Student: The target is the bacterial translation repressor RelE: MKVVWTPEAEADRFDILEYIADDNPIAAVHMDRLFSDAAAALEHFPMQGRPGTILGTRELIPHENYRLVYELADDRVWVLALMHTARQWPPVPPSQE

The starting antibody Fv is: VH: QVQLQESGPGLVKPSETLSLTCTVSGFLLSYYHNHWVRQAPGKGLEWLGVIRDDGDPYYNTPFTSRLTISVDTSKNQFSLKLSSVTAADTAVYYCARQEGTPLKHWGQGTLVTVSS VL: EIVLTQSPDFQSVTPKEKVTITCRASQSVQYFFHWYQQKPDQSPKLLIKHYSPWHSGIPSRFSGSGSGTDFTLTINSLEAEDAATYYCQQTLSNPITFGQGTKLEIK

Predicted starting complex, target first:
């Protein structure tokens, strides 16, 4: 199953790496490798993530401080978002009715 | 191929229970979230609820007291029961399978008329 | 609940015309936003998912754009078969909601 990064997820990835690189460029390269490797593993094990908070998504934790959100559609893995685990996700509280 | 097909009575009397079945093929219900959506004549789409791949349902707020969605994986079927129907429940009822977050696969729909 | 408001409700259109339909969400839905096409007497059909990524098997004349709360569906050169009702949908949070629909008819 091919992995496709959406433009939004690519922007998330870039923003995270710029943030880390301001303090530690070597750590940023290492973190980028972790994100790349986690996403690549989904090609062979697309179901390894837990069911996501947004219905129809799945989530990985490639590093203890980062969440990768993806969906399975059209025989592909679509990486939708990448964010620090301290940030609220989903960005709108789910309706509890 | 992925297929969904609604079946059930086309006419239901007021105050009775509307009961529909969606029969699926080409996939296992335990791997996908499946939805019911309806459309009153000349009106828009109204989401009724979902049965998750683990069998846990969620209902749209106006229907929580009247709606039951259930699954029978051994028959490749999931079902809708809507109690205490009125003429306002007259609609085409669709079952649909979620693929990722959108509803990619739809049944052909079945018209249910609530009339005495 | 996230309310989706489409504009216009109805539009009479001419073949080969460029047509634009808008949908506004009452709060940000990010990219959990989709468009459906429903032709007369047919089931809805997924047309555009995630407001922007091109969906396989859909004619290239259809495109989507927008972000957050404001989304646009564009038909660059309308064909007669595009006479249908179009619905936007958000899937960010339950309850899943649809816009009220935009009906396109051929002049």
């Amino acid at each position: 199953m091919k992995v496709v990064w959406t433009p939004e997820a690519e922007a998330d990835r870039f923003d995270i790496l710029e943030y880390i690189a301001d303090d530690n460029p070597i750590a940023a390269v290492h973190m980028d490798r972790l994100f790349s490797d986690a996403a690549a593993a989904l090609e062979h094990f697309p179901m390894q993530g837990r069911p996501g908070t947004i219905l129809g998504t799945r989530e990985l934790i490639p590093h203890e401080n980062y969440r990768l959100v993806y969906e399975l559609a059209d025989d592909r893995v679509w990486v939708l978002a990448l964010m620090h685990t301290a940030r609220q996700w989903p960005p709108v509280p789910p309706s509890q009715e | 191929q992925v297929q969904l097909q609604e079946s059930g009575p086309g006419l239901v009397k007021p105050s009775e229970t509307l009961s529909l079945t969606c029969t699926v093929s080409g996939f296992l219900l335990s791997y996908y979230h499946n939805h019911w959506v309806r459309q009153a004549p000349g009106k828009g789409l109204e989401w009724l609820g979902v049965i998750r791949d683990d069998g846990d349902p969620y209902y749209n707020t106006p229907f929580t007291s009247r709606l039951t969605i259930s699954v029978d994986t051994s028959k490749n079927q999931f079902s809708l029961k809507l109690s205490s129907v009125t003429a306002a429940d007259t609609a085409v009822y669709y079952c649909a399978r979620q693929e990722g977050t959108p509803l990619k696969h739809w049944g052909q729909g079945t018209l249910v008329t609530v009339s005495s | 609940e996230i309310v989706l408001t489409q504009s216009p409700d109805f539009q009479s259109v001419t073949p080969k015309e460029k047509v634009t339909i808008t949908c506004r969400a009452s709060q940000s839905v990010q990219y959990f936003f989709h468009w459906y096409q429903q032709k007369p007497d047919q089931s809805p059909k997924l047309l555009i998912k995630h407001y922007s990524p091109w969906h396989s098997g859909i004619p290239s004349r259809f495109s989507g754009s927008g972000s957050g709360t404001d989304f646009t569906l564009t038909i660059n050169s309308l064909e007669a078969e595009d006479a249908a009702t179009y619905y936007c949908q958000q899937t960010l949070s339950n309850p899943i909601t649809f816009g009220q629909g935009t009906k396109l008819e051929i002049k």

Tutor: All structures and changes in binding here are predictions, not measurements.

Student: Numbering sequentially along the heavy (HC) and light (LC) chains, the first round changes HC Thr101 to Arg, LC Tyr31 to Phe, LC Lys49 to Arg and LC Leu92 to Lys. What happens?

Tutor: Thr101 contacts the target's Gly56 and Glu71, Tyr31 its Glu8 and Leu80, Lys49 its Asp74, and Leu92 its Ile54 and Val92. The modelled interface deteriorates sharply. No reliable pose emerges to implicate any one substitution, and the starting design remains the parent.

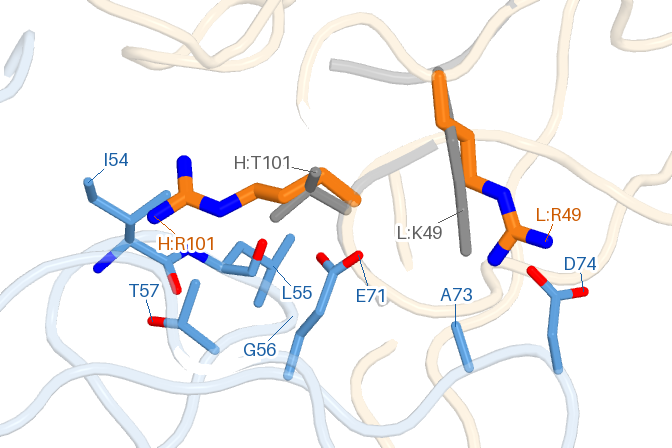
HC Thr101 to Arg and LC Lys49 to Arg are overlaid on the parent's pose, with old side chains gray, new ones orange, and target residues including Glu71 and Asp74 blue. Throughout, dashed lines are the polar contacts of just the one model drawn; the text counts only contacts that most of the models share.

Student: What about HC Glu99 to Arg, HC Thr101 to Arg, LC Lys49 to Ser and LC Leu92 to Phe?

Tutor: Glu99 rests against target Ala73 and hydrogen-bonds to the backbone of target Asp74; the others start as before. This variant is far less likely to bind, by the model. Its placement is uncertain, though removing Lys49's salt bridge to Asp74 may contribute.

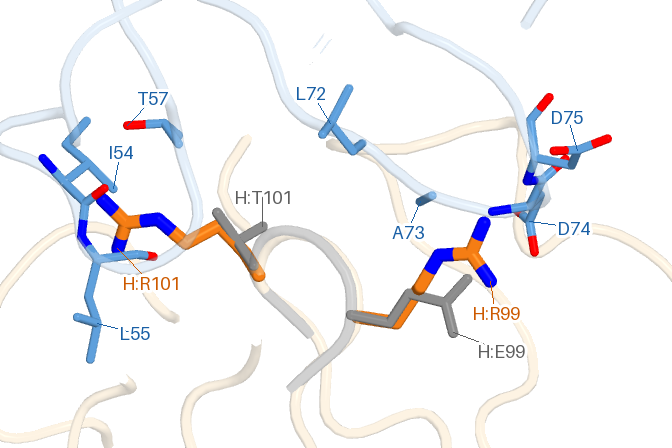
HC Thr101 to Arg and HC Glu99 to Arg are superimposed on the parent's pose near target Leu55, Ala73 and Asp74.

Student: And HC Glu99 to His alone?

Tutor: Besides making those contacts, Glu99 sits near the like charge of target Asp74. The substitution is predicted to be strongly deleterious. Without a trustworthy pose the cause is unclear, but the backbone hydrogen bond may matter more than the repulsion.

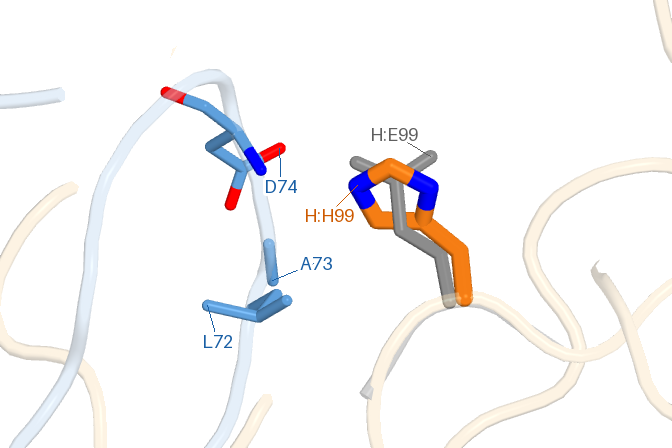
HC Glu99 to His is shown beside target Leu72, Ala73 and Asp74.

Student: How does LC Tyr31 to Phe fare by itself?

Tutor: This CDR-L1 tyrosine lies against target Glu8 and Leu80, hydrogen-bonding to the latter's backbone. The change is predicted to be neutral, so the parent stays. Phenylalanine keeps the packing without the bond, suggesting that the hydroxyl is dispensable.

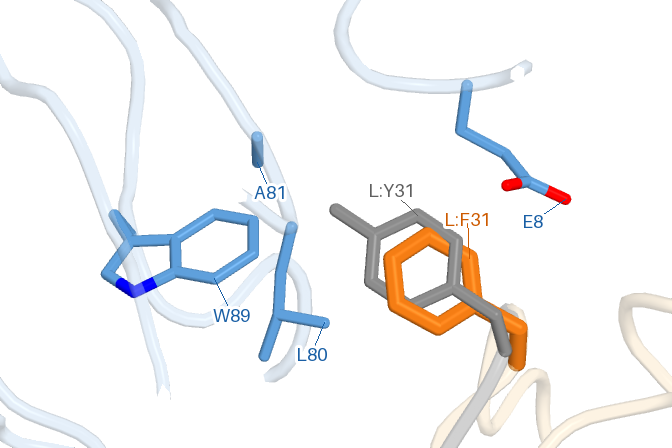
LC Tyr31 to Phe appears with target Glu8, Leu80, Ala81 and Trp89.

Student: What does HC Lys104 to His do?

Tutor: Lys104, in CDR-H3, forms a salt bridge with target Asp74. Replacing it is expected to reduce affinity. Histidine makes no lasting contact, probably because it is shorter and mostly uncharged, and a new bridge from LC Lys49 to target Glu71 apparently cannot compensate.

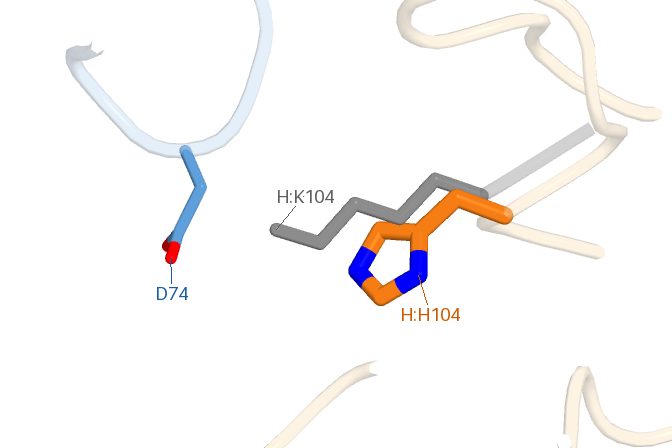
HC Lys104 to His is drawn with target Asp74.

Student: Suppose we pair HC Gly100 to Phe with LC Gln30 to Trp?

Tutor: Gly100 shares a backbone-to-backbone hydrogen bond with target Leu72, while Gln30 touches target Pro91. The variant is expected to be a much weaker binder, and it cannot be placed reliably. Position 100 may lack room for a ring, although the tryptophan could also be responsible.

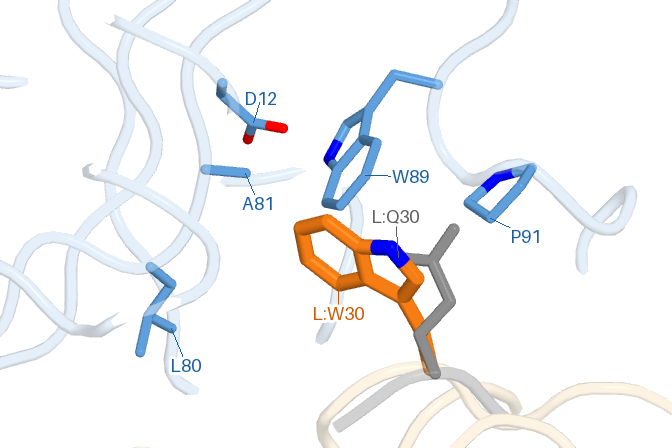
LC Gln30 to Trp is laid onto the parent's pose near target Trp89 and Pro91.

Student: What of HC Glu99 to Arg, HC Gly100 to Val, LC Ser28 to Gly and LC Tyr31 to Phe?

Tutor: The HC pair holds the target's backbone at Asp74 and Leu72, Ser28 grazes its Val92, and Tyr31 meets its Glu8 and Leu80. The set is predicted to be highly deleterious, with no dependable pose. Since Phe31 alone is neutral, disturbing CDR-H3 is a plausible cause.

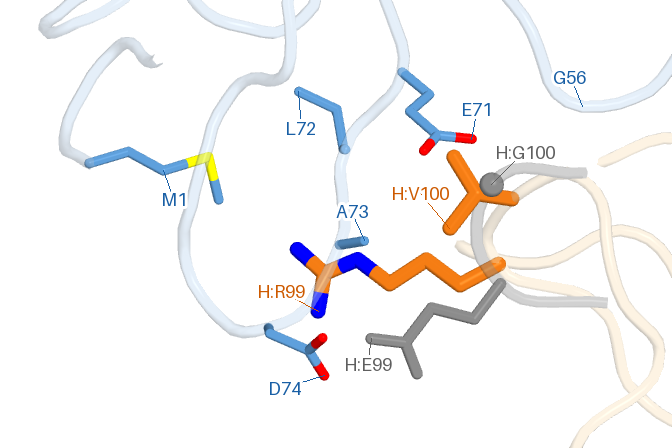
HC Gly100 to Val and HC Glu99 to Arg appear near target Leu72, Ala73 and Asp74.

Student: And HC His33 to Phe, HC Thr101 to Ala, HC Pro102 to Ala and LC Ser93 to Gln?

Tutor: His33 leans on target Leu55, and Thr101 on target Gly56, with its backbone bonded to target Glu71. Pro102 and Ser93 just brush target Glu71 and Ser95, respectively. Together these substitutions are expected to reduce affinity greatly. The alanines might reshape CDR-H3, but the complex is too uncertain to tell.

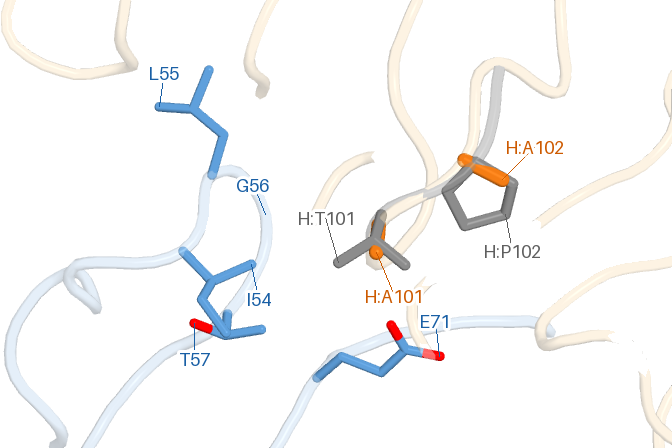
HC Thr101 to Ala and HC Pro102 to Ala are shown with target Leu55, Gly56 and Glu71.

Student: What comes of LC Tyr31 to Phe with LC Pro53 to Ile?

Tutor: Tyr31 contacts target Glu8 and Leu80, whereas Pro53, in CDR-L2, has no stable partner. The modelled interface improves, and this becomes the parent. Ile53 reaches target Thr6 and Trp78, and Phe31 keeps the packing and adds target Ala81. LC Lys49 gains a salt bridge to target Glu71, while LC Phe32 loses target Leu80. Because Phe31 alone is neutral, the gain probably comes from isoleucine covering nonpolar surface that proline misses.

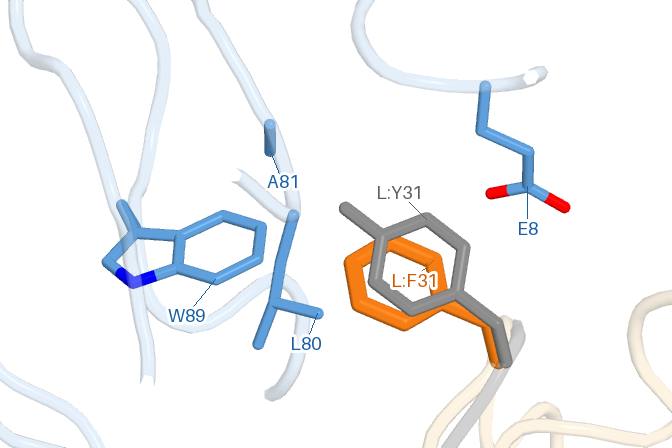
LC Tyr31 to Phe is drawn among target Glu8, Leu80, Ala81 and Trp89.

Student: From that parent, what about HC Gln98 to Val and LC His50 to Glu?

Tutor: Gln98 hydrogen-bonds to the backbone of target Leu55. His50 bonds to target Glu71 and also touches target Leu80. By the model, the result is much less likely to bind. No clear pose is available, but valine's side chain cannot hydrogen-bond and glutamate would face another acid, so either could be costly.

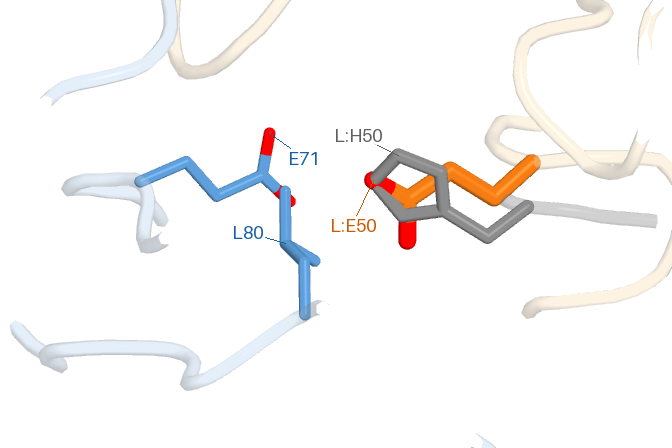
LC His50 to Glu appears beside target Glu71 and Leu80.

Student: And LC Gln30 to Leu?

Tutor: Gln30 rests on target Pro91. This substitution is expected to leave affinity about the same and is not kept. Leucine adds target Trp89 and LC Phe32 regains target Leu80, but LC Leu92 loses contact with Pro91, so the changes may cancel.

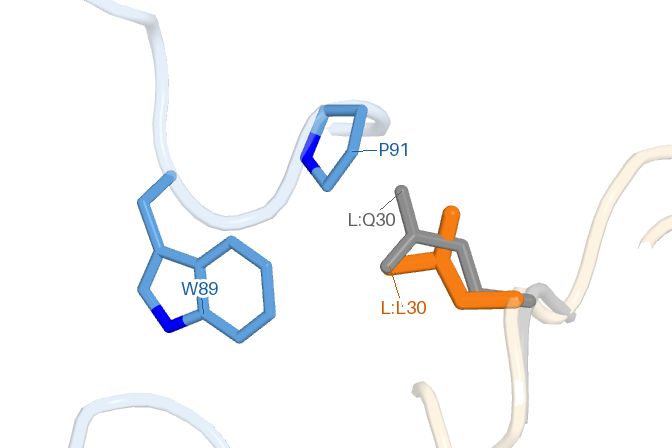
LC Gln30 to Leu is shown with target Trp89 and Pro91.

Student: How about HC Gly100 to Arg, HC Lys104 to Ser, LC Phe31 to Leu and LC Lys49 to Glu?

Tutor: Gly100 bonds to target Leu72, and Phe31 touches target Glu8, Leu80 and Ala81. Both lysines pair with target Asp74, and Lys49 also engages target Glu71 and Trp78. The modelled interface deteriorates severely, leaving no credible pose. Removing positive charges and adding a negative one beside an acidic patch is a likely contributor.

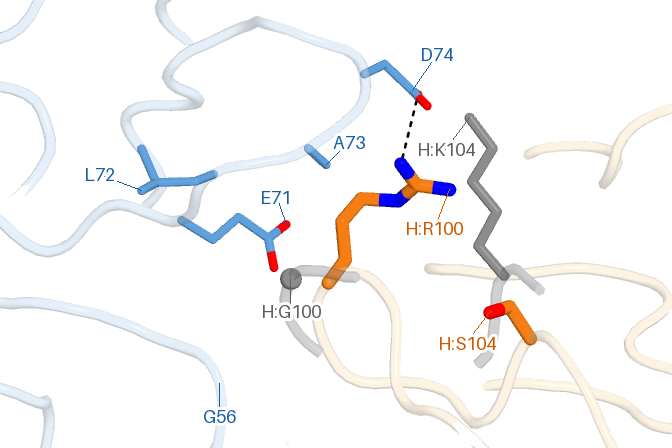
HC Gly100 to Arg and HC Lys104 to Ser are drawn near target Glu71, Leu72 and Asp74.

Student: What does LC Ile96 to Trp do?

Tutor: Ile96, in CDR-L3, has no persistent contact with the target. The substitution is expected to enhance affinity and is carried forward. Tryptophan only skims target Leu55, while HC Thr101 gains a hydrogen bond to target Glu71. The larger ring may act indirectly by bracing CDR-H3, since its own contact explains little.

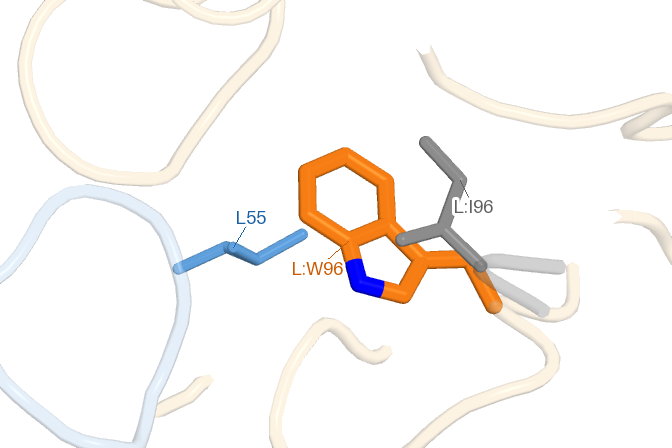
LC Ile96 to Trp appears with target Leu55.

Student: And, all in the LC, Gln30 to Ile, Phe31 to Leu, His55 to Met and Asn94 to Leu?

Tutor: Gln30 meets target Pro91, and Phe31 target Glu8, Leu80 and Ala81. His55 grazes target Asp74, and Asn94 has no steady partner in this parent. The combination is predicted to be beneficial and becomes the parent.

Ile30 spans target Trp89 and Pro91, Leu31 contacts target Thr6, Glu8 and Leu80, and LC Phe32 recovers Leu80. Met55 and Leu94 only brush target Asp74 and Leu55, respectively. Better nonpolar fit is plausible, but no substitution can be singled out, especially as Leu30 makes similar contacts without a gain.

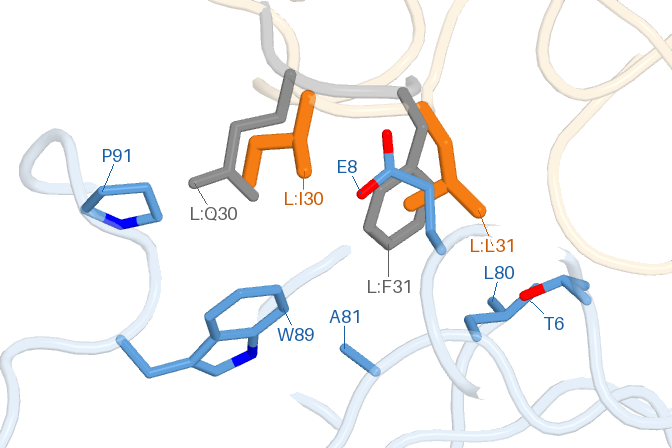
LC Phe31 to Leu and LC Gln30 to Ile are shown among target Thr6, Glu8, Leu80, Trp89 and Pro91.

Student: What about HC Glu99 to Phe, LC Ile30 to Val, LC Leu31 to Val and LC Tyr51 to Phe?

Tutor: Glu99 still touches target Ala73 and bonds to the backbone of target Asp74, Ile30 and Leu31 sit as just described, and Tyr51 hydrogen-bonds to target Glu8. This is expected to be a weaker binder, so the parent stays. Both phenylalanines pack against the old partners without the hydrogen bonds. Val30 keeps its contacts, but Val31 loses target Thr6 and Leu80. Either the missing bonds or the shorter reach could explain the decline.

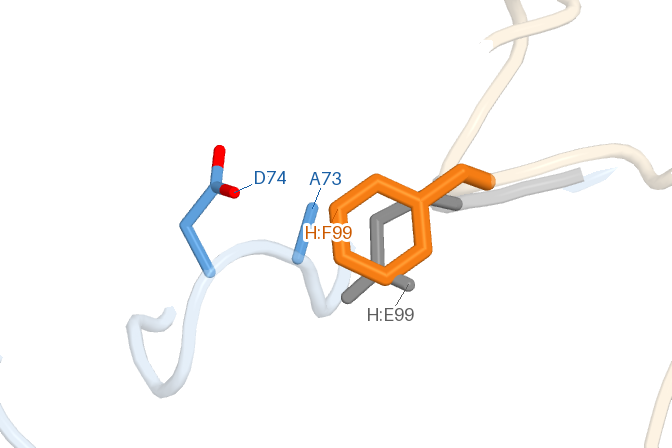
HC Glu99 to Phe is drawn beside target Ala73 and Asp74.

Student: Which design is best overall?

Tutor: The current parent, which keeps the original HC and carries LC Ile30, Leu31, Ile53, Met55, Leu94 and Trp96. It is expected to be a much stronger binder than the start, and its sequence is: VH: QVQLQESGPGLVKPSETLSLTCTVSGFLLSYYHNHWVRQAPGKGLEWLGVIRDDGDPYYNTPFTSRLTISVDTSKNQFSLKLSSVTAADTAVYYCARQEGTPLKHWGQGTLVTVSS VL: EIVLTQSPDFQSVTPKEKVTITCRASQSVILFFHWYQQKPDQSPKLLIKHYSIWMSGIPSRFSGSGSGTDFTLTINSLEAEDAATYYCQQTLSLPWTFGQGTKLEIK

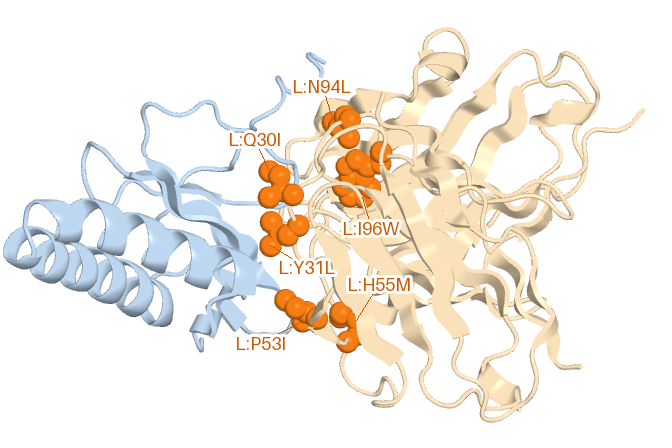
The final complex shows the target in pale blue and the binder in pale orange, with side chains that differ from the start as orange spheres.

Student: So what does this target want from a binder?

Tutor: The predictions favor positive charges and hydrogen-bonding groups facing target Glu71 and Asp74, supplied by HC Lys104, HC Thr101, LC Lys49 and LC His50. HC His33, Val50 and Arg52 surround target Leu55, HC Gln98 bonds to its backbone, and LC Tyr51 offers a hydroxyl to target Glu8.

They also favor nonpolar LC side chains: Ile53 on the target's Thr6 and Trp78, Leu31 and Phe32 around its Leu80, Ile30 on its Trp89 and Pro91, and Leu92 on its Ile54, with bulky Trp96 at the fringe.

They argue against removing the lysines, introducing acids opposite target Glu71, or altering HC positions 98 to 102. Every variant changing that stretch is predicted to be deleterious, although only Glu99 is tested alone.